Fitting a minibinder to a DUF1284 protein

The surface covered by the binder lay on a DUF1284 domain-containing protein from Oscillospiraceae. It consisted of a loop and the helices on either side, with hydrophobic side chains set among charged ones. All structures and binding outcomes described here were predicted by computation, and none was measured.

Target sequence: MAARQNEPLPLRPHHGLCLLHYIGRGYSDAFTQNMSKKAVHLREEPDTEIVLCTQTDSLCDSCPNRCGTHCSSEKPKRYDEAVLRLCGLQAAQTLPWRELRRRCRQLAQSGMESVCGDCQWFTLCREVERT

Starting binder, 77 residues: SRMRVEQALRVFDGQPPSEAVSISKQVLRELLDSGLDDADLFLKIFKLLEKRAKENGVSDSAFIRARRIVQRVMFEN

The predicted pose of the binder on its target:
Amino acid sequence: MAARQNEPLPLRPHHGLCLLHYIGRGYSDAFTQNMSKKAVHLREEPDTEIVLCTQTDSLCDSCPNRCGTHCSSEKPKRYDEAVLRLCGLQAAQTLPWRELRRRCRQLAQSGMESVCGDCQWFTLCREVERT
Amino acid sequence: SRMRVEQALRVFDGQPPSEAVSISKQVLRELLDSGLDDADLFLKIFKLLEKRAKENGVSDSAFIRARRIVQRVMFEN
């Protein structure tokens, strides 16, 4: 099989937090299949270049809320903006996954409620963080 | 892969006994020789944990630590 391309993987900033707390739950079987494959890939290749985007990304490919290049909700944009601000990152910036992971882990330890407290998965993510 | 399942089983061997730990070890043993790639294996483990929790009347919240162990073994180096 062809190796992963050198082109950066598009990822919304708040999906860095979602990946850290993902324990197999999601919107649909197609979503969890895609999420699981991405999580394994990023574990195997922590140097994967990420390009931070504020539109639908590779995790959104199987999301039922996708509307073309945008989500049907405005919540993901607010979450992205909060992650960028609190982690000292910028939209369109590239960085390796291990660095995005590190910053998101630090943010999660300081408190996620200010970022995504109204997310439908927040209670689950909070329980994952506490363990 | 088989190696990741074996690693997870070793971590569960170090956990305090509980119904969730017992069920988790059973699920992992069922999948030891499954031949699934890691992404499919991860998803299958979580689906089976949910099924067995319901079958045994164990709350989903009792499995959060178990799912976290699986996540760490499967997604962290």

Binder helices 3 and 4 lay across the target's Y22–R25 loop and D29–E44 helix, with helix 4 also reaching target E127, V128 and T131. Each candidate was made from the running best, initially this design, and compared with it. All replacements were in the binder.

The first candidate was D40→P + F42→M + D60→E. Binder D40 had grazed target Q33, F42 had rested on target Y22, and D60 had formed a salt bridge with target R25. Carrying these replacements, the binder was predicted to be far weaker. No reliable pose emerged. Proline may have disturbed helix 3, but its effect was not isolated.

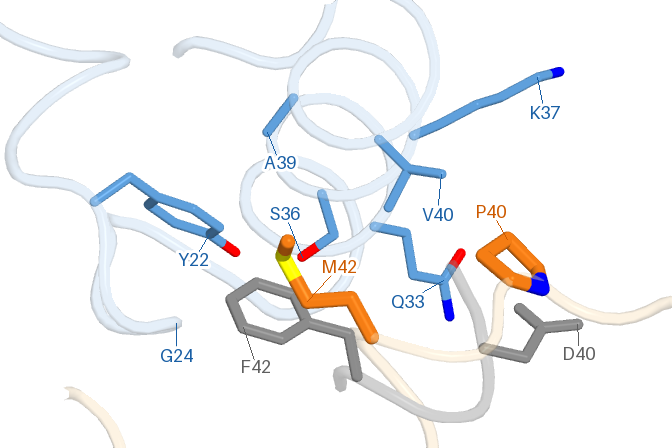
F42→M and D40→P near target Y22 and Q33, with old side chains gray, new ones orange and target residues blue. Only one of the repeated predictions is pictured each time, with dashes for its possible hydrogen bonds; a bond that most other predictions lack is treated as absent in the text.

In R4→H + F46→H + F75→W, R4 had sat near the like charge of target R43, F46 had covered target I23 and G24, and F75 had touched target Y22, A39 and V40. Introducing the three brought a decline in predicted binding. The binder could not be placed with confidence, so no contacts explained the loss.

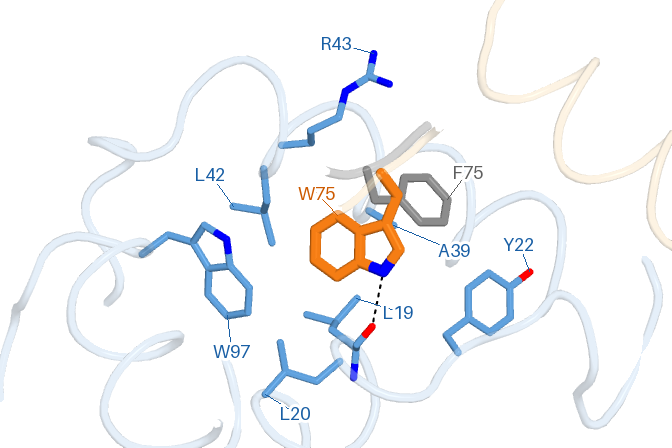
F75→W near target Y22, A39 and R43.

R65→K + M74→F changed an arginine with no steady partner and a methionine whose backbone hydrogen-bonded to target R43. Here, modelled binding stayed about where it was. K65 reached target T131, while binder N77 lost its bond to the target R43 backbone. F74 kept its backbone bond, which presumably needed no particular side chain.

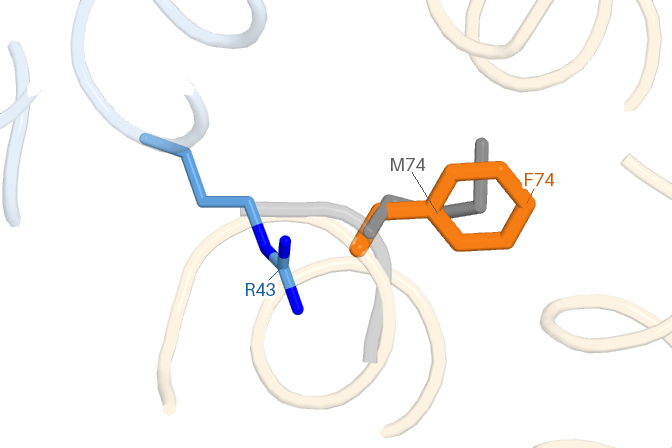
M74→F beside target R43.

F46→W + M74→E enlarged the ring over target I23 and G24 and put an acid at the position bonded to target R43. The variant showed reduced binding in the prediction. Without a dependable pose, the cause remained open.

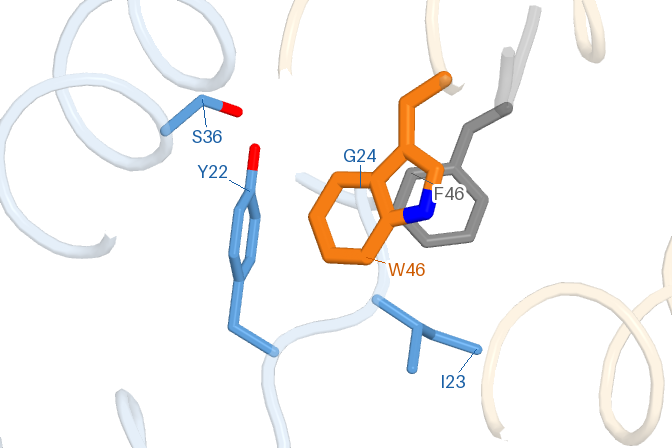
F46→W near target I23 and G24.

R67→D replaced a helix 4 arginine that had touched target I23 and bonded to its backbone, close to target R25. This variant was predicted to be strongly affinity-enhancing and became the running best. D67 only brushed target I23, so relief of repulsion from target R25 probably outweighed the lost bond. Elsewhere, binder F42 gained target V40 and R43, binder R4 paired with target E44, and binder D38 lost its bridge to target R43.

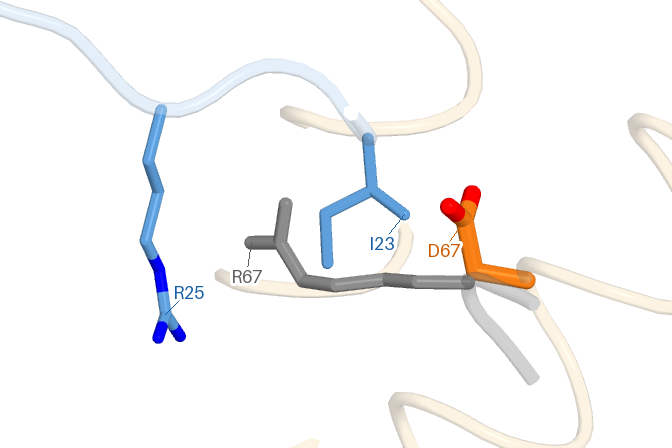
R67→D beside target I23 and R25.

Next came R72→I + F75→W + E76→D. R72 had bonded to the target T131 backbone, F75 had touched target V40, and E76 had paired with target R43. With these replacements, the binder was expected to be much weaker. I72 and D76 held no steady contacts, and W75 hydrogen-bonded to target E44. Isoleucine has no side-chain donor and aspartate has less reach than glutamate, which plausibly cost both polar links.

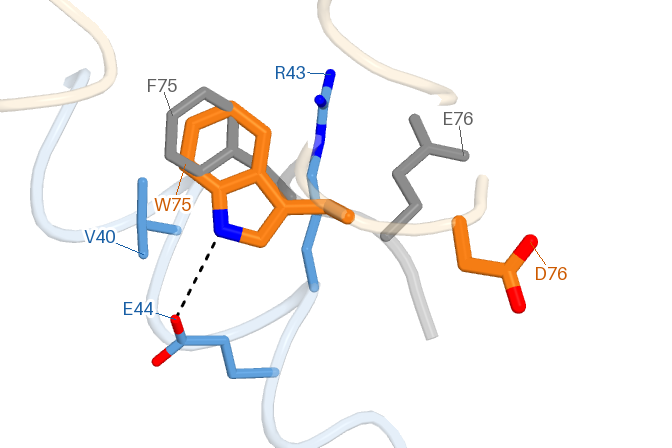
F75→W and E76→D near target V40, R43 and E44.

F42→A + F46→M + K47→L altered helix 3. F42 had contacted target Y22, I23, S36, V40 and R43, F46 had covered target I23–R25, and K47 had paired with target D29. The result was a steep decline in computed binding. The pose shifted, leaving M46 on target V40 and A42 and L47 with only glancing contacts. Removing two rings and a salt bridge together probably unseated the helix.

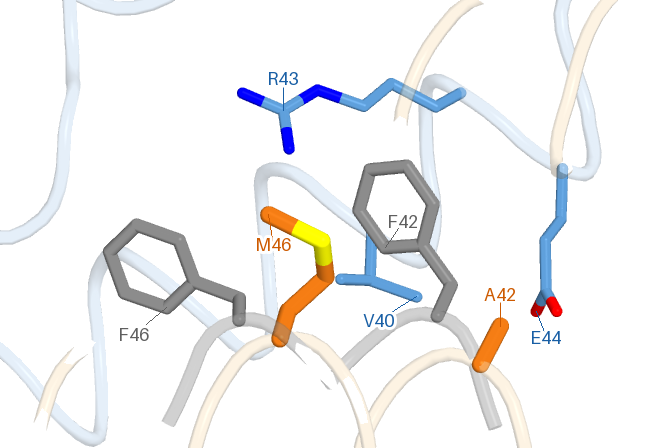
F42→A and F46→M near target V40, R43 and E44, with the old binder laid onto the new pose.

F46→Q + M74→F replaced the ring over target I23–R25 and a methionine that now had no steady partner. For this pair, predicted binding got worse. Q46 bonded to the target I23 backbone and the F74 backbone bonded to target R43, but these links apparently did not repay the lost aromatic packing.

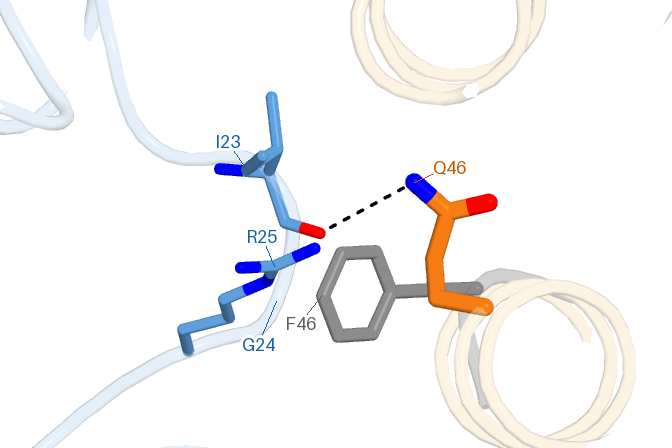
F46→Q beside target I23, G24 and R25.

In D67→M + N77→Q, D67 had scarcely reached target I23, while the terminal N77 had bonded to the backbone of target R43 and E44. The variant showed improved modelled binding and became the running best. M67 settled against target I23, whereas Q77 only skimmed target R43 and R101. Methionine may have restored packing without restoring the positive charge, although neither replacement was tried alone.

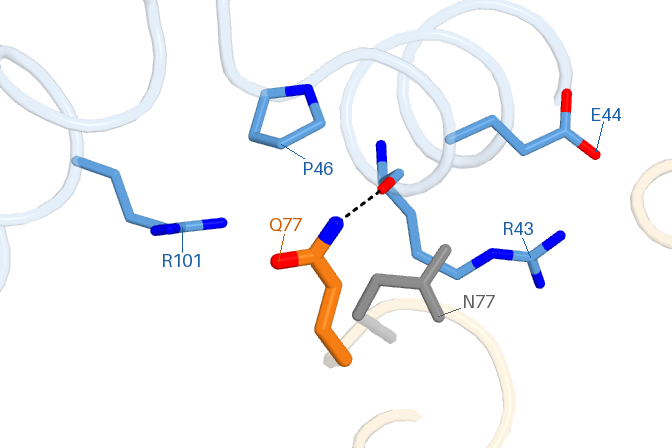
N77→Q near target R43, E44 and R101.

R4→Q + L43→Y changed a helix 1 arginine lying against target R43 and a helix 3 leucine seated on target T32, Q33 and S36. This variant was predicted to be sharply affinity-lowering. Q4 made little contact, Y43 kept only target T32 and Q33, and binder D38 lost target V40 and R43. Tyrosine was perhaps too bulky, overriding any benefit from removing a like charge.

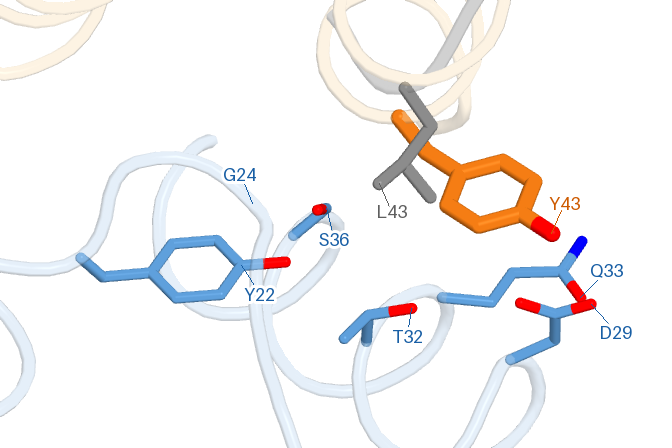
L43→Y near target T32, Q33 and S36.

E50→K + D60→S + I64→F replaced both acids paired with target R25, along with an isoleucine touching target I23, L124, E127 and V128. Carrying these, the binder was predicted to be weaker. F64 kept the same partners, but K50 and S60 had no steady ones, making the lost salt bridges the likelier cause.

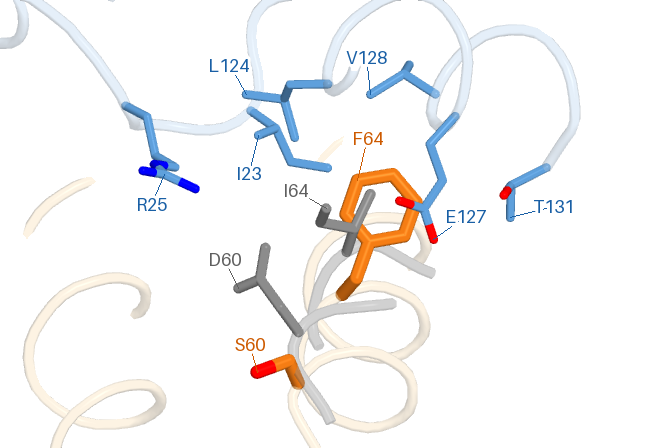
I64→F and D60→S near target R25, L124 and V128.

D60→E lengthened the helix 4 acid paired with target R25. Introducing it produced no appreciable shift in computed binding, and it was not kept. The bridge survived, suggesting that either acid could serve, although binder I64 lost touch with target I23.

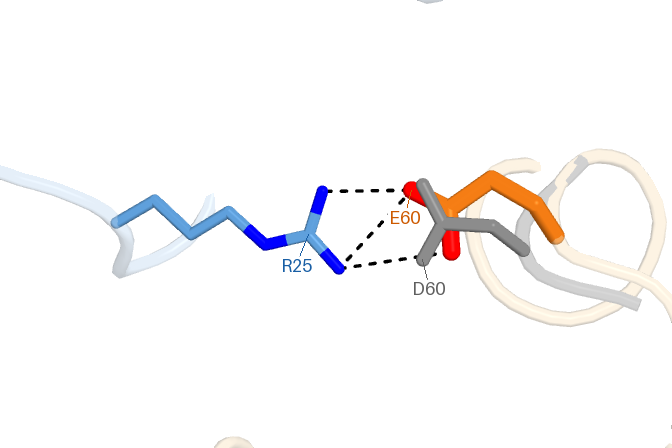
D60→E beside target R25.

In F46→S + R68→K, F46 had covered target I23–R25, while R68 had bonded to the backbone of target L20 and V128 and leaned on target V128 and T131. With this pair, modelled binding got worse. S46 bonded to the target I23 backbone, and K68 bonded to target V128 and T131 but not L20. Either the missing ring or lysine's more limited bonding could have been responsible.

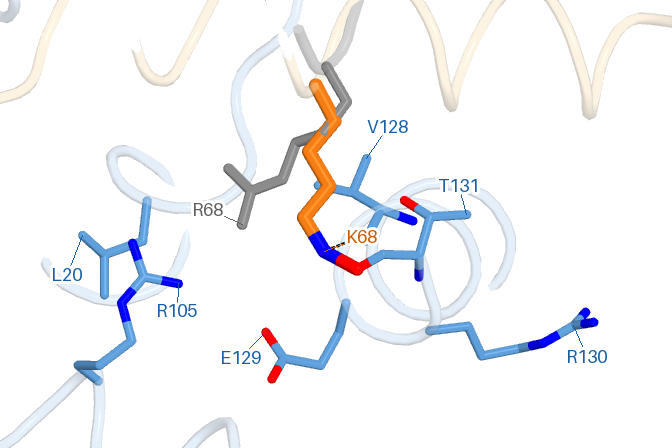
R68→K near target L20, V128 and T131.

F63→Y added a hydroxyl to a helix 4 ring resting on target R25. The variant showed reduced predicted binding. Y63 hardly met that arginine, suggesting that the hydroxyl spoiled a close fit.

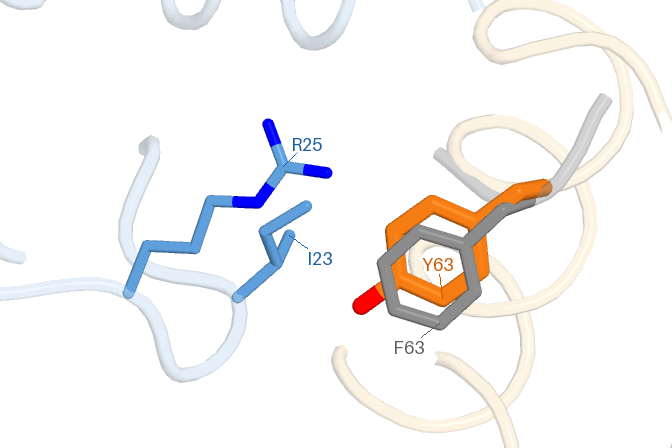
F63→Y near target I23 and R25.

F46→W + F63→Y changed the rings lying on target I23–R25 and target R25, respectively. This variant was computed to be affinity-lowering. W46 kept the loop contacts, but Y63 again drew away, binder D60 lost its salt bridge, and binder M67 left target I23. Since F63→Y had also lost ground alone, tryptophan's share was unclear.

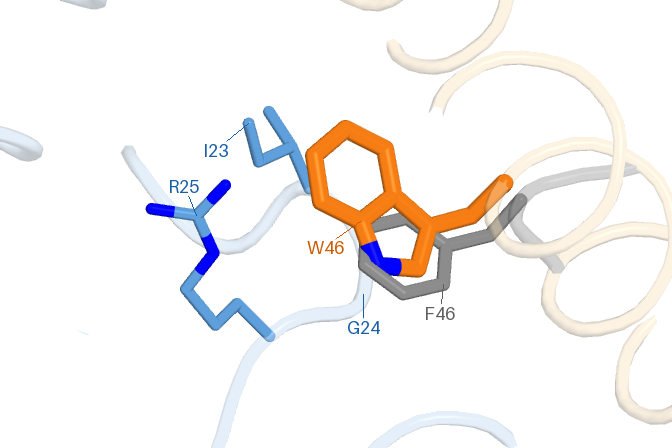
F46→W beside target I23, G24 and R25.

S61→F + R68→V + Q71→Y altered helix 4. S61 had grazed target E127, R68 had bonded to the target backbone at L20 and V128, and Q71 had done so at L20 and Y22. Carrying all three, the binder was expected to be far weaker. F61 lay on target E127, V68 kept only packing contacts, and Y71 touched target Y22 and bonded to the target L19 backbone. The new contacts probably could not substitute for the original hydrogen bonds.

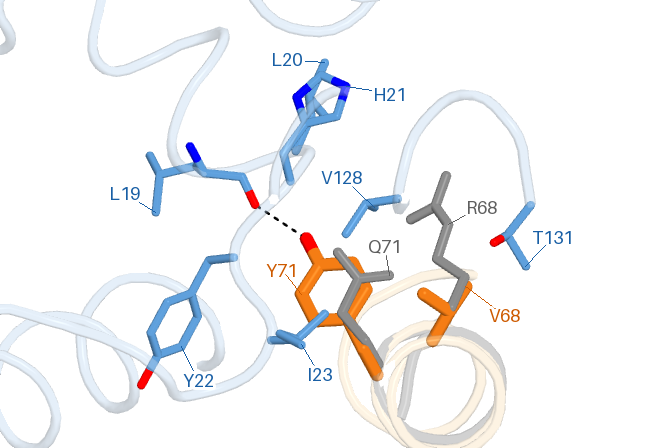
Q71→Y and R68→V near target L19, L20, Y22 and V128.

In D60→E + M74→F + F75→L, D60 had paired with target R25, the M74 backbone had bonded to target R43, and F75 had touched target Y22, A39 and V40. Introducing them improved predicted binding, and this candidate became the running best. Both polar links persisted, and L75 kept target A39 and V40. D60→E and M74→F had each appeared in a neutral candidate, hinting that leucine fitted better, but it was not isolated and the contacts did not explain the gain.

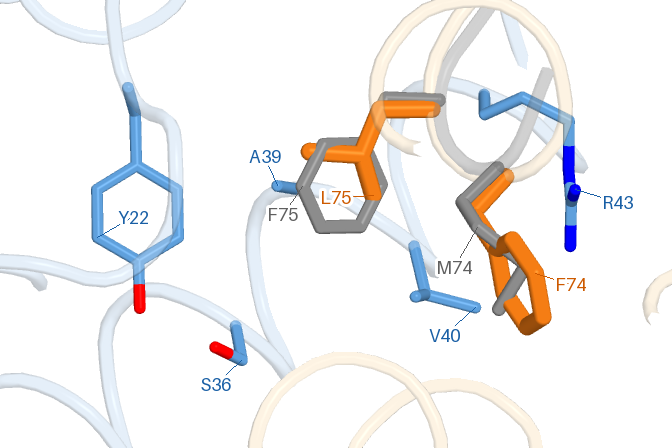
F75→L and M74→F near target A39, V40 and R43.

E60→Y + R72→N + L75→Y replaced the acid paired with target R25, the arginine bonded to target T131, and the leucine on target A39 and V40. In this case, modelled binding got much worse. Y60 lay on target L124, N72 had no steady partner, and Y75 added contact with target Y22. Losing two polar links probably outweighed the extra packing.

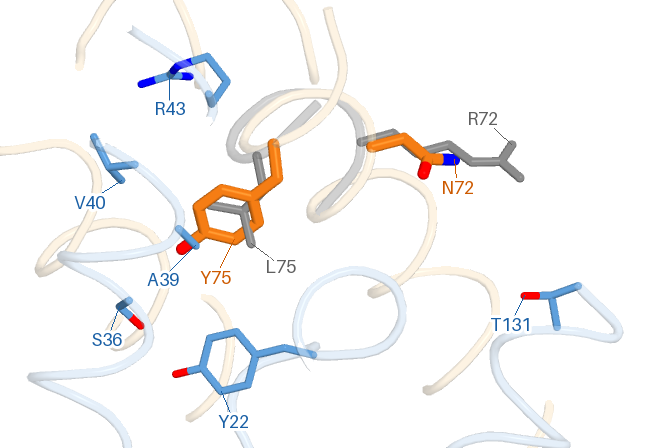
L75→Y and R72→N near target Y22, V40 and T131.

The best design overall therefore carried D60→E + R67→M + M74→F + F75→L + N77→Q and was predicted to bind far better than the start, with a confidently modelled interface.

Final binder: SRMRVEQALRVFDGQPPSEAVSISKQVLRELLDSGLDDADLFLKIFKLLEKRAKENGVSESAFIRAMRIVQRVFLEQ

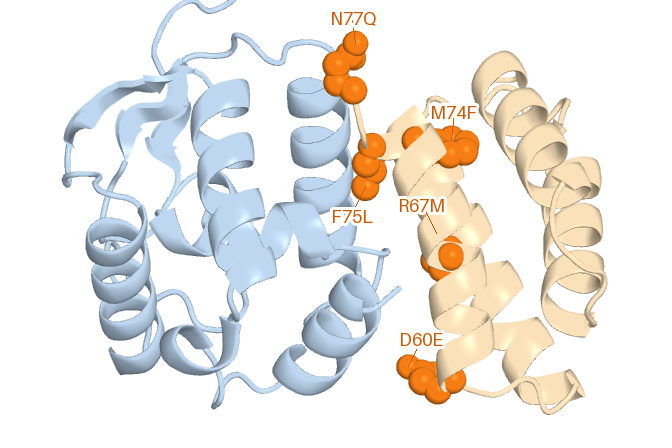
The final complex, with the target pale blue, the binder pale orange and side chains differing from the start as orange spheres.

The predictions favored hydrophobic cover for the target's Y22–R25 loop, supplied by binder F42, F46 and M67, with phenylalanine preferred to tyrosine at 63. Around target R25, they favored acids at binder positions 50 and 60 and, most clearly, removal of the arginine at 67. Along the adjoining target helix, the favored design placed leucines at binder positions 43 and 75, and paired binder K47 and D38 with target D29 and R43. Binder I64 and R68 covered the area around target V128, while binder Q71 and R72 offered long polar side chains to the target backbone.

Predicted binding fell in candidates with small or polar residues at binder position 46, shorter side chains at 68 or 72, tyrosine at 43 or 71, or tryptophan or tyrosine at 75. These came in combination with other replacements, so they stood as choices to avoid provisionally rather than as individually established causes.